Designing a minibinder against the sensor kinase RcsC

A small protein binding a helical surface has to solve a problem of mixed chemistry. Hydrocarbon side chains gain from being covered, whereas charged and polar groups give up water at a cost unless they find new partners. The site considered here, on the sensor histidine kinase RcsC from Bacteroidota, presented both kinds side by side. All structures and binding outcomes below were predicted by computation, and none came from an assay.

The target sequence, possibly a single domain of the protein, was: MVLTRKYELLKPVNWRHRTILIVDDVIPNFKILEKALLPTQAKIEHAKIGFEGIRKCLENQKIDVVLIEINLSELSELELVNQYRVFRPDLVIIGYSAFVTTVTRQKCLEAGMDDFFNKPIDSKELIVIIGMALKKRDKKL

The starting binder, a helical protein of 63 residues, was: MTEEEKEAIIKELEEQFREMLEENKDKSIQEVLREFFKLRSKGKDDEYAQLIIEAAYRVVKEQ

Folding the sequences together gives this model.
Amino acid sequence: MVLTRKYELLKPVNWRHRTILIVDDVIPNFKILEKALLPTQAKIEHAKIGFEGIRKCLENQKIDVVLIEINLSELSELELVNQYRVFRPDLVIIGYSAFVTTVTRQKCLEAGMDDFFNKPIDSKELIVIIGMALKKRDKKL
Amino acid sequence: MTEEEKEAIIKELEEQFREMLEENKDKSIQEVLREFFKLRSKGKDDEYAQLIIEAAYRVVKEQ
């Protein structure tokens, strides 16, 4: 029994029915995350700015997850997280940045994000963070 | 477009969205918002579409 459960926990995720939106104005950053998520088979969408991301989420209800780069020198990004949460209360919203402090993470969670991670991140860690956020969202439904 | 002109447009869109919410109480706010955005953004540029989003956000925050 234990070996069967260990094998199931080690199975690759299959998110072919999900769409993950990445909001990042730097194309190399987007490509790194896109590549890290290839094993999931999720459809990946890209937006360079926050408004484009909100529009995509309104137009495509299959978007389950938003990964959004946070640069806290521009507080408007946190206000956009509030808009995502209001318009799509079921959306998984995960922030990321190269510069994370305890205050930064706390502000992001208070704005309505489900989780936050530092760059760089490897594929396995990214998939785990997203998967845990999705499981938590699904238990609340 | 001036900030004063933008604010006037936002206020008009707020009233339109409130009316649509009232006429569609059997739908979720998110369903009505999607329909509102689709209807009002047709033929409009990105700047106008941003005003629609701002107006809807203000109305939902009132709820």

The binder laid its second and third helices against a target surface comprising the nonpolar F51, I54, L58, V86, F87 and P89 and the polar or charged R55, E59, Q61, N82 and Q83. Each variant was made from, and compared with, the best design so far, here called the reference.

With R34N/D46Q, the binder was predicted to bind less avidly than the starting design. On the second helix, R34 had lain against the target's Q61 and hydrogen-bonded to it, while D46 on the third had formed a salt bridge with the target's R55. The variant had no reliable modelled pose. Shortening one side chain and neutralizing the other plausibly weakened both links, but the effects could not be separated. The starting design remained the reference.

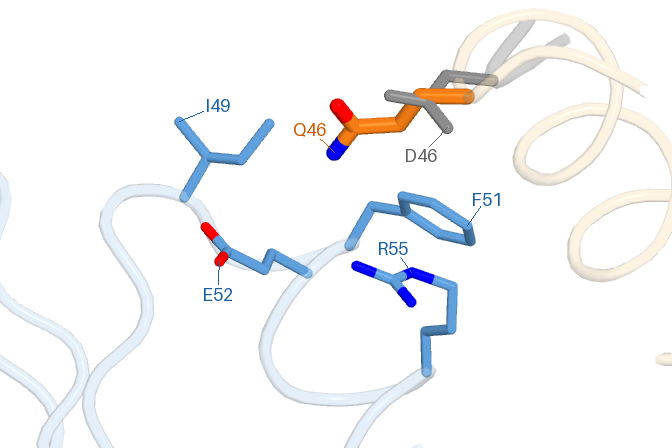
D46Q near the target's I49, F51, E52 and R55, with the old side chain in gray, the new one in orange and target residues in blue. Each close-up shows one of several predicted models, with close polar atoms joined by dashes; the description keeps to bonds found in a majority of the models.

For L33W, the computed verdict was strongly unfavorable. The leucine, on the second helix, had rested against the target's L58 and F87, and with tryptophan the binder could not be placed with confidence. An indole is hydrophobic but also broad and rigid, and it probably needed more room than this position offered. The edit was dropped.

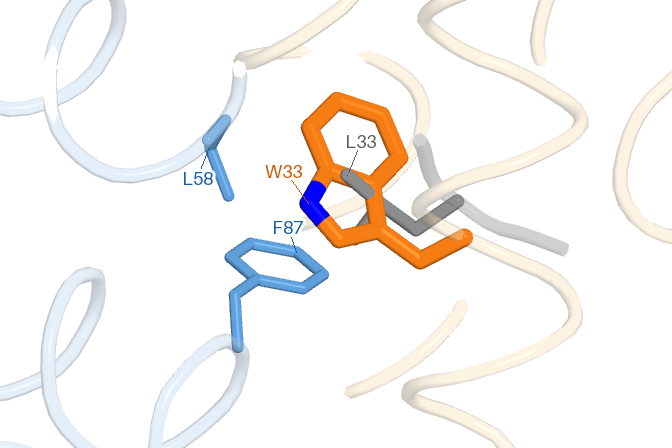
L33W beside the target's L58 and F87.

With I10V in place, the binder roughly matched the reference in predicted binding. Neither side chain at this first-helix position made lasting contact with the target, so the loss of a methyl group had little to disturb. I10 was retained.

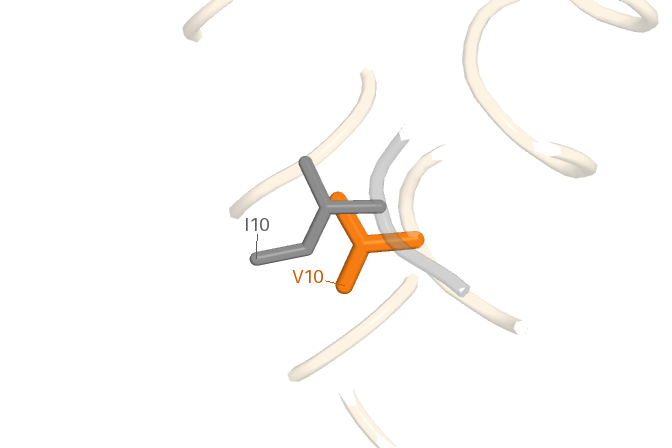
I10V, with no target residue near enough to be drawn.

The I53R variant was expected to bind far less tightly than the reference. From the third helix, I53 had reached the target's F51, I54 and F87, and the arginine variant yielded no dependable pose. A charged guanidinium would probably have lost its water among these nonpolar groups with nothing to compensate. The edit was discarded.

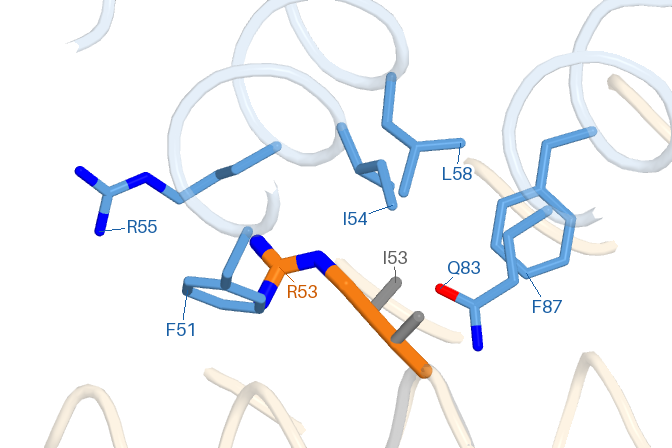
I53R laid onto the earlier design's pose, among the target's F51, I54, R55, L58, Q83 and F87.

With A49Q, the modelled binder held the target more avidly. The alanine, on the third helix, had touched only the target's F51. Glutamine preserved that contact and added a hydrogen bond to the target's R55. Its methylene groups could lie along the aromatic ring while its amide reached the arginine, an arrangement that seemed well suited to a boundary between nonpolar and charged surface. This variant became the reference.

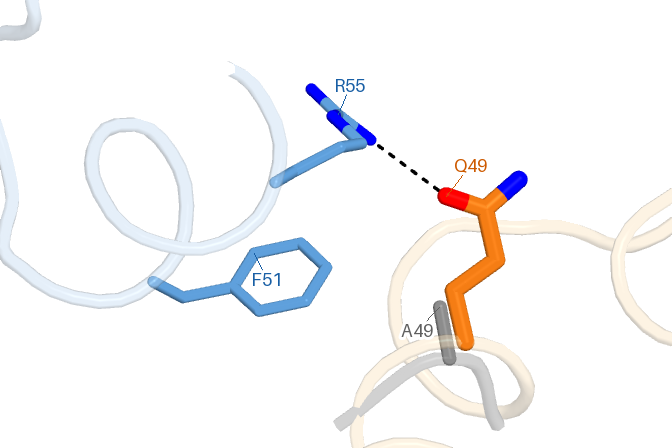
A49Q beside the target's F51 and R55.

The predicted verdict on L33I was favorable. Leucine had met both L58 and F87 of the target, whereas isoleucine met only F87, and the binder's A56 now reached F87 as well. The two side chains have the same composition and differ in where they branch, so the gain probably came from shape, perhaps through a closer fit of both binder helices around the phenyl ring. L33I joined A49Q in the reference.

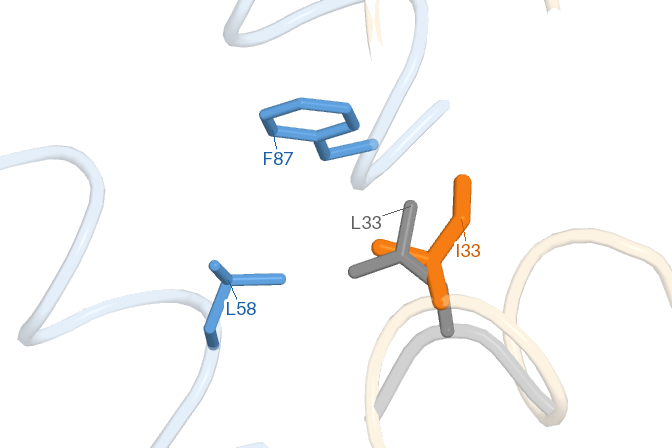
L33I beside the target's L58 and F87.

With Y57R in place, the binder fell far below the reference in computed binding. In the reference, this third-helix tyrosine had spread across the target's E79, N82, Q83, V86 and F87 and hydrogen-bonded to E79. Arginine merely grazed N82, Q83 and F87 and lost V86. Although opposite in charge to E79, it formed no salt bridge, and its flexible chain was apparently a poor substitute for a flat ring. Y57 stayed.

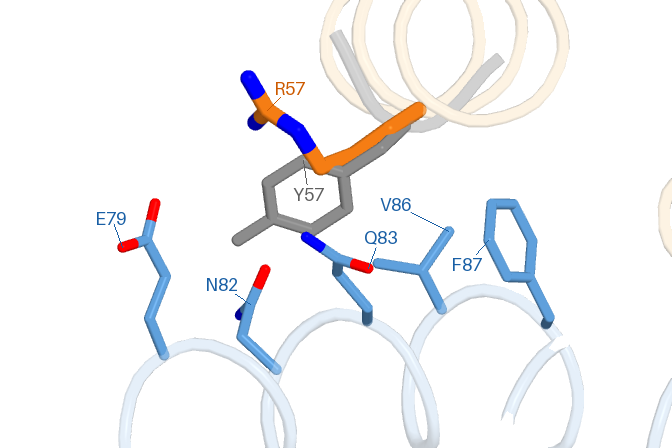
Y57R near the target's E79, N82, Q83, V86 and F87.

The Q30M variant was predicted to bind much more weakly. Q30, on the second helix, had hydrogen-bonded to the backbone of the target's V86 and leaned on P89. Methionine touched the target's F87, R88 and P89 but could not donate that bond, and the binder's Y57 lost contact with F87. The extra nonpolar contact evidently did not repay the loss of a directional bond to the main chain. The edit was not kept.

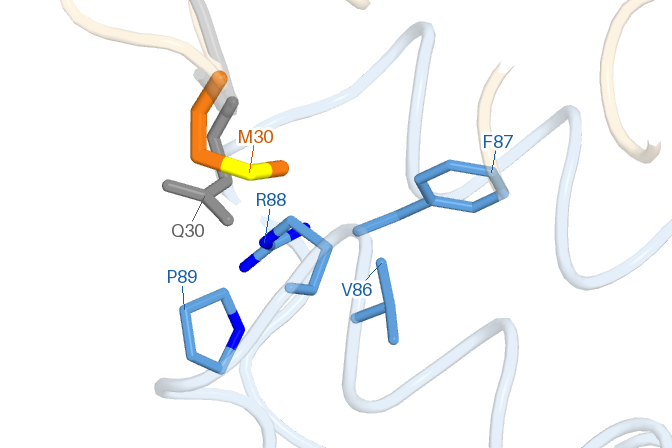
Q30M near the target's V86, F87, R88 and P89.

With Q50E/I53M, both on the third helix, the binder was expected to bind less avidly. Glutamate lay against the target's F51 as glutamine had. I53 had by now been contacting the target's I54, L58 and F87, and methionine extended this to F51 and R55, while the binder's A56 lost F87. A wider reach was therefore no guarantee of improvement. The more flexible methionine or the new charge beside an aromatic ring could have been responsible, and neither edit was carried forward.

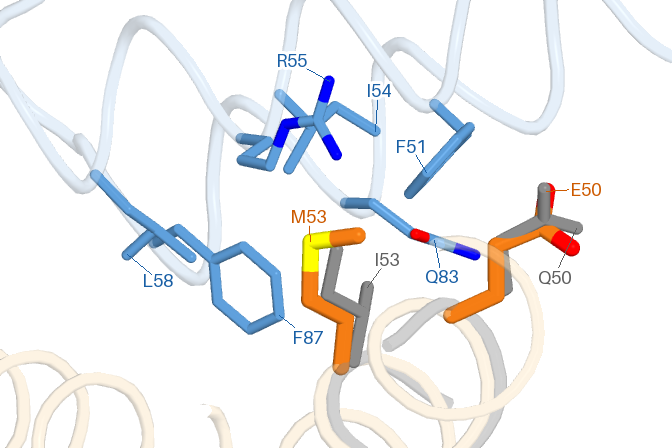
Q50E/I53M with the target's F51, I54, R55, L58, Q83 and F87.

For F37Y, the modelled verdict was sharply unfavorable. The phenylalanine, on the second helix, had covered the target's R55 and L58, but tyrosine kept only L58. Its hydroxyl found no hydrogen-bond partner on the target and may have displaced the ring, although the contacts did not fully explain so large a penalty. The reference was unchanged.

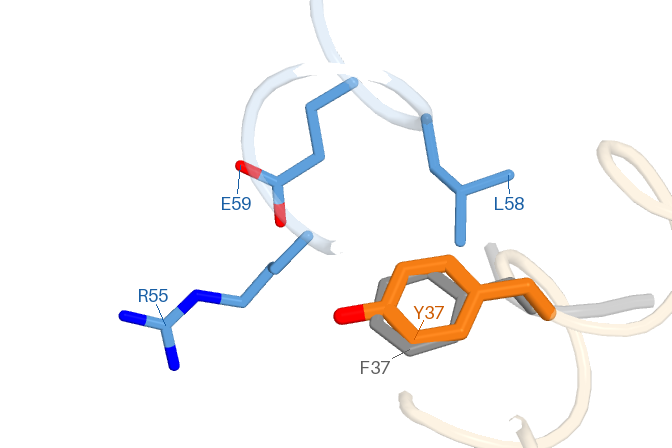
F37Y beside the target's R55, L58 and E59.

With D46A in place, the binder underperformed the reference in predicted binding. Alanine gave up the salt bridge to the target's R55 and only brushed F51. The hydrogen bond from the binder's Q49 to R55 vanished too, which suggested that the aspartate helped hold the arginine where the glutamine could reach it. D46 was retained.

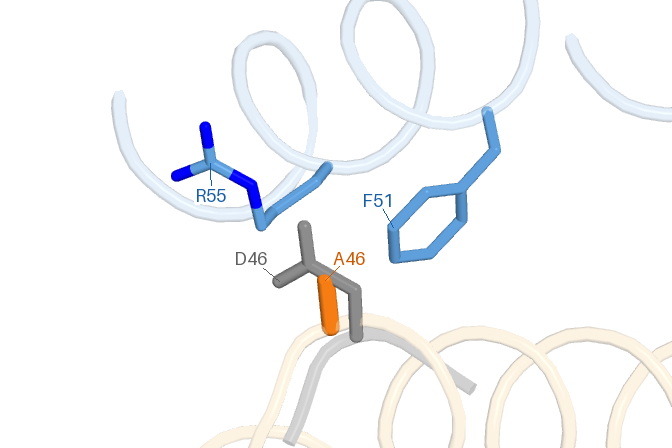
D46A beside the target's F51 and R55.

The D46Y/Y57S variant was computed to bind far less tightly. Tyrosine at position 46 lay against the target's I49 and F51, but the salt bridge to R55 was gone, along with the binder's Q49 hydrogen bond. Serine at position 57 touched only the target's F87, abandoning E79, N82, Q83 and V86. Both ends of the third helix's footprint had changed, so the loss could not be assigned to one edit. Both were discarded.

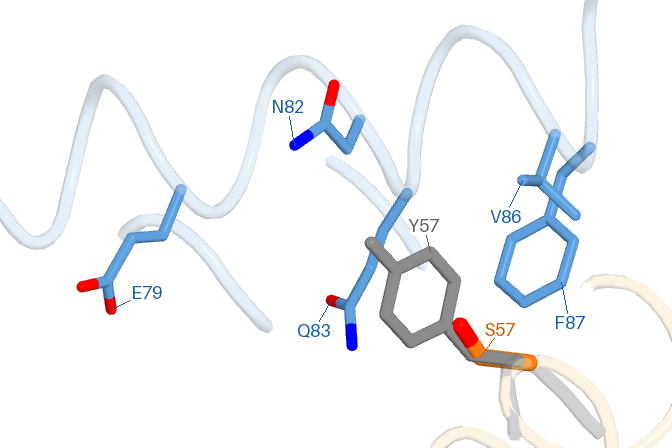
Y57S near the target's E79, N82, Q83, V86 and F87.

With A56M/Y57H, the binder was predicted to bind about as before. On the third helix, methionine contacted the target's F87 as alanine had. Histidine gave up the target's E79 and F87, but stayed against Q83 and V86 and hydrogen-bonded to N82. A smaller polar ring may have done much of the tyrosine's work, or the methionine may have offset a loss. The reference was kept.

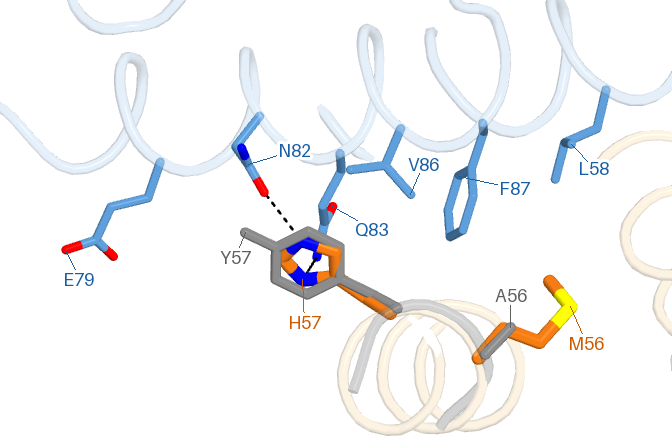
A56M/Y57H with the target's L58, E79, N82, Q83, V86 and F87.

The computed verdict on Y57E was heavily unfavorable. Glutamate hydrogen-bonded to the target's N82 and Q83 and touched F87, but lost V86 and the bond to E79, whose like charge may have repelled it. Arginine, serine and glutamate had all left V86, whereas tyrosine and histidine covered it, suggesting that a ring over this surface mattered more than added hydrogen bonds. The edit was dropped.

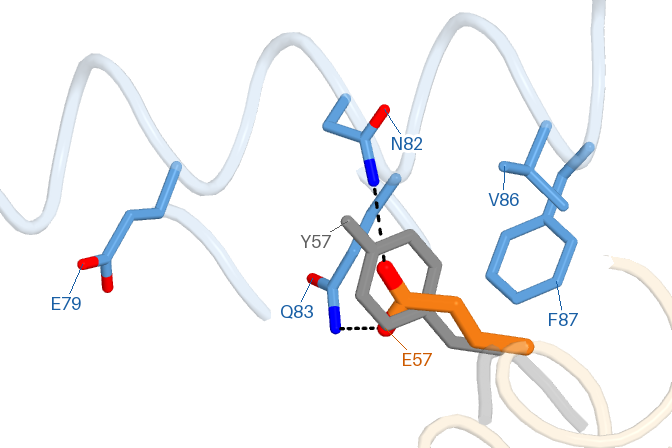
Y57E near the target's E79, N82, Q83, V86 and F87.

With I53D in place, the binder trailed the reference by a wide margin in predicted binding. The isoleucine had nestled among the target's I54, L58 and F87, and with aspartate no trustworthy pose emerged. Since charges of both signs had now fared badly here, the likely cause was the cost of burying charge in a hydrophobic patch. I53 stayed.

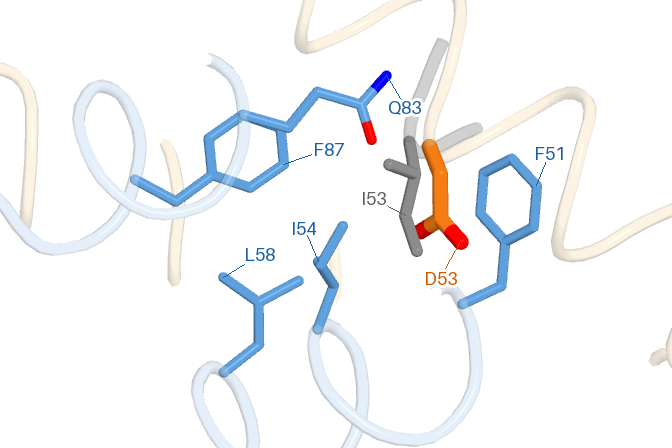
I53D laid onto the earlier design's pose, among the target's F51, I54, L58, Q83 and F87.

The F37W/A56M variant was expected to bind more tightly than the reference. Tryptophan kept the contacts with the target's R55 and L58 and extended to E59, forming a hydrogen bond of the kind an indole NH can donate. Methionine again met the target's F87. Elsewhere, the binder's R34 lost its hydrogen bond to the target's Q61, and its Y57 left F87. The new link to E59 was a plausible source of the gain, but neither edit had been tried alone. Both entered the reference.

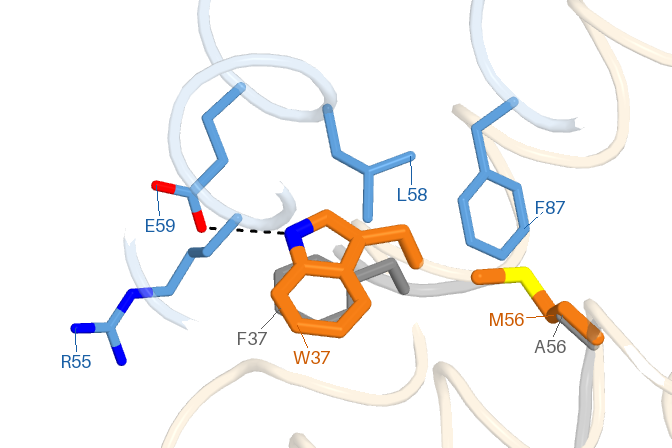
F37W/A56M with the target's R55, L58, E59 and F87.

With Q30F/W37Y, the modelled binder held the target much less avidly. Phenylalanine lay against the target's F87 and P89 but lacked the glutamine's bond to the V86 backbone. Tyrosine covered the target's R55 and L58 but lost E59. Each edit removed a hydrogen bond, and their shares were unknown, though the result agreed with the earlier ones for Q30M and F37Y. Neither was kept.

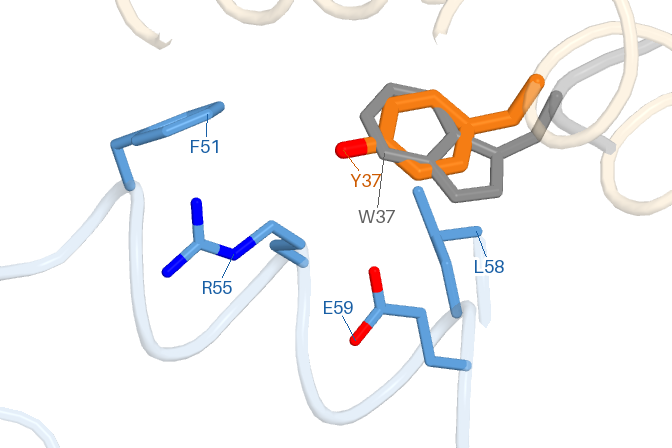
W37Y near the target's F51, R55, L58 and E59.

For S28T, the predicted verdict was neutral. This residue lay in a binder loop, and neither serine nor threonine engaged the target persistently, so the added methyl group had no evident role in recognition. The reference was retained.

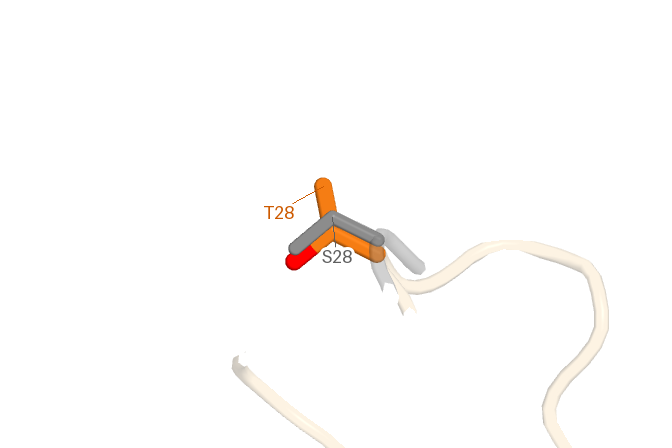
S28T, with no target residue close enough to appear.

The best design overall carried L33I/F37W/A49Q/A56M. It had a confidently modelled interface and was predicted to bind far better than the starting design.

Its sequence was: MTEEEKEAIIKELEEQFREMLEENKDKSIQEVIREFWKLRSKGKDDEYQQLIIEAMYRVVKEQ

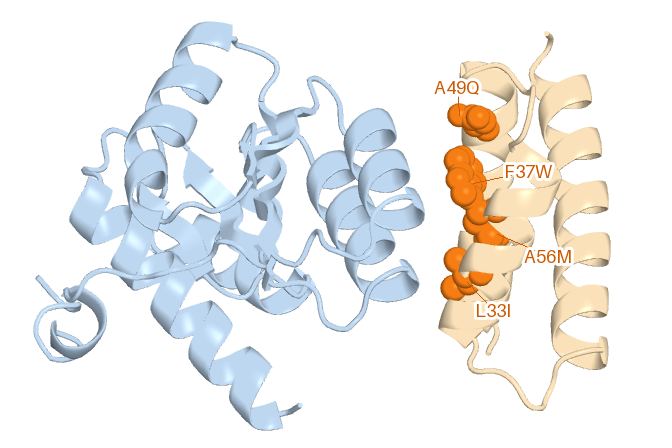
The whole final complex, with the target in pale blue, the binder in pale orange and the side chains that differ from the start as orange spheres.

The predictions favored a closely fitted nonpolar center on this target. Binder position 53 called for an uncharged hydrocarbon, with isoleucine lying among the target's F51, I54, L58 and F87. At position 33, isoleucine was preferred to leucine against F87, which the binder's M56 also covered. Position 37 did best with tryptophan, tried alongside M56, spanning the target's R55, L58 and E59. Position 57 favored a ring over the target's Q83 and V86, either tyrosine or, in the company of M56, histidine. The binder's Q50, V60 and R34 added contacts with the target's F51, V86 and Q61, respectively, though none was varied alone.

Around that center, the predictions favored specific polar partners: glutamine at binder position 30 for the backbone of the target's V86, and aspartate at 46 with glutamine at 49 for the target's R55. They disfavored charge at 53, tryptophan at 33, tyrosine at 37, charged or very small side chains at 57, and any trade of the polar links at 30 and 46 for nonpolar contact.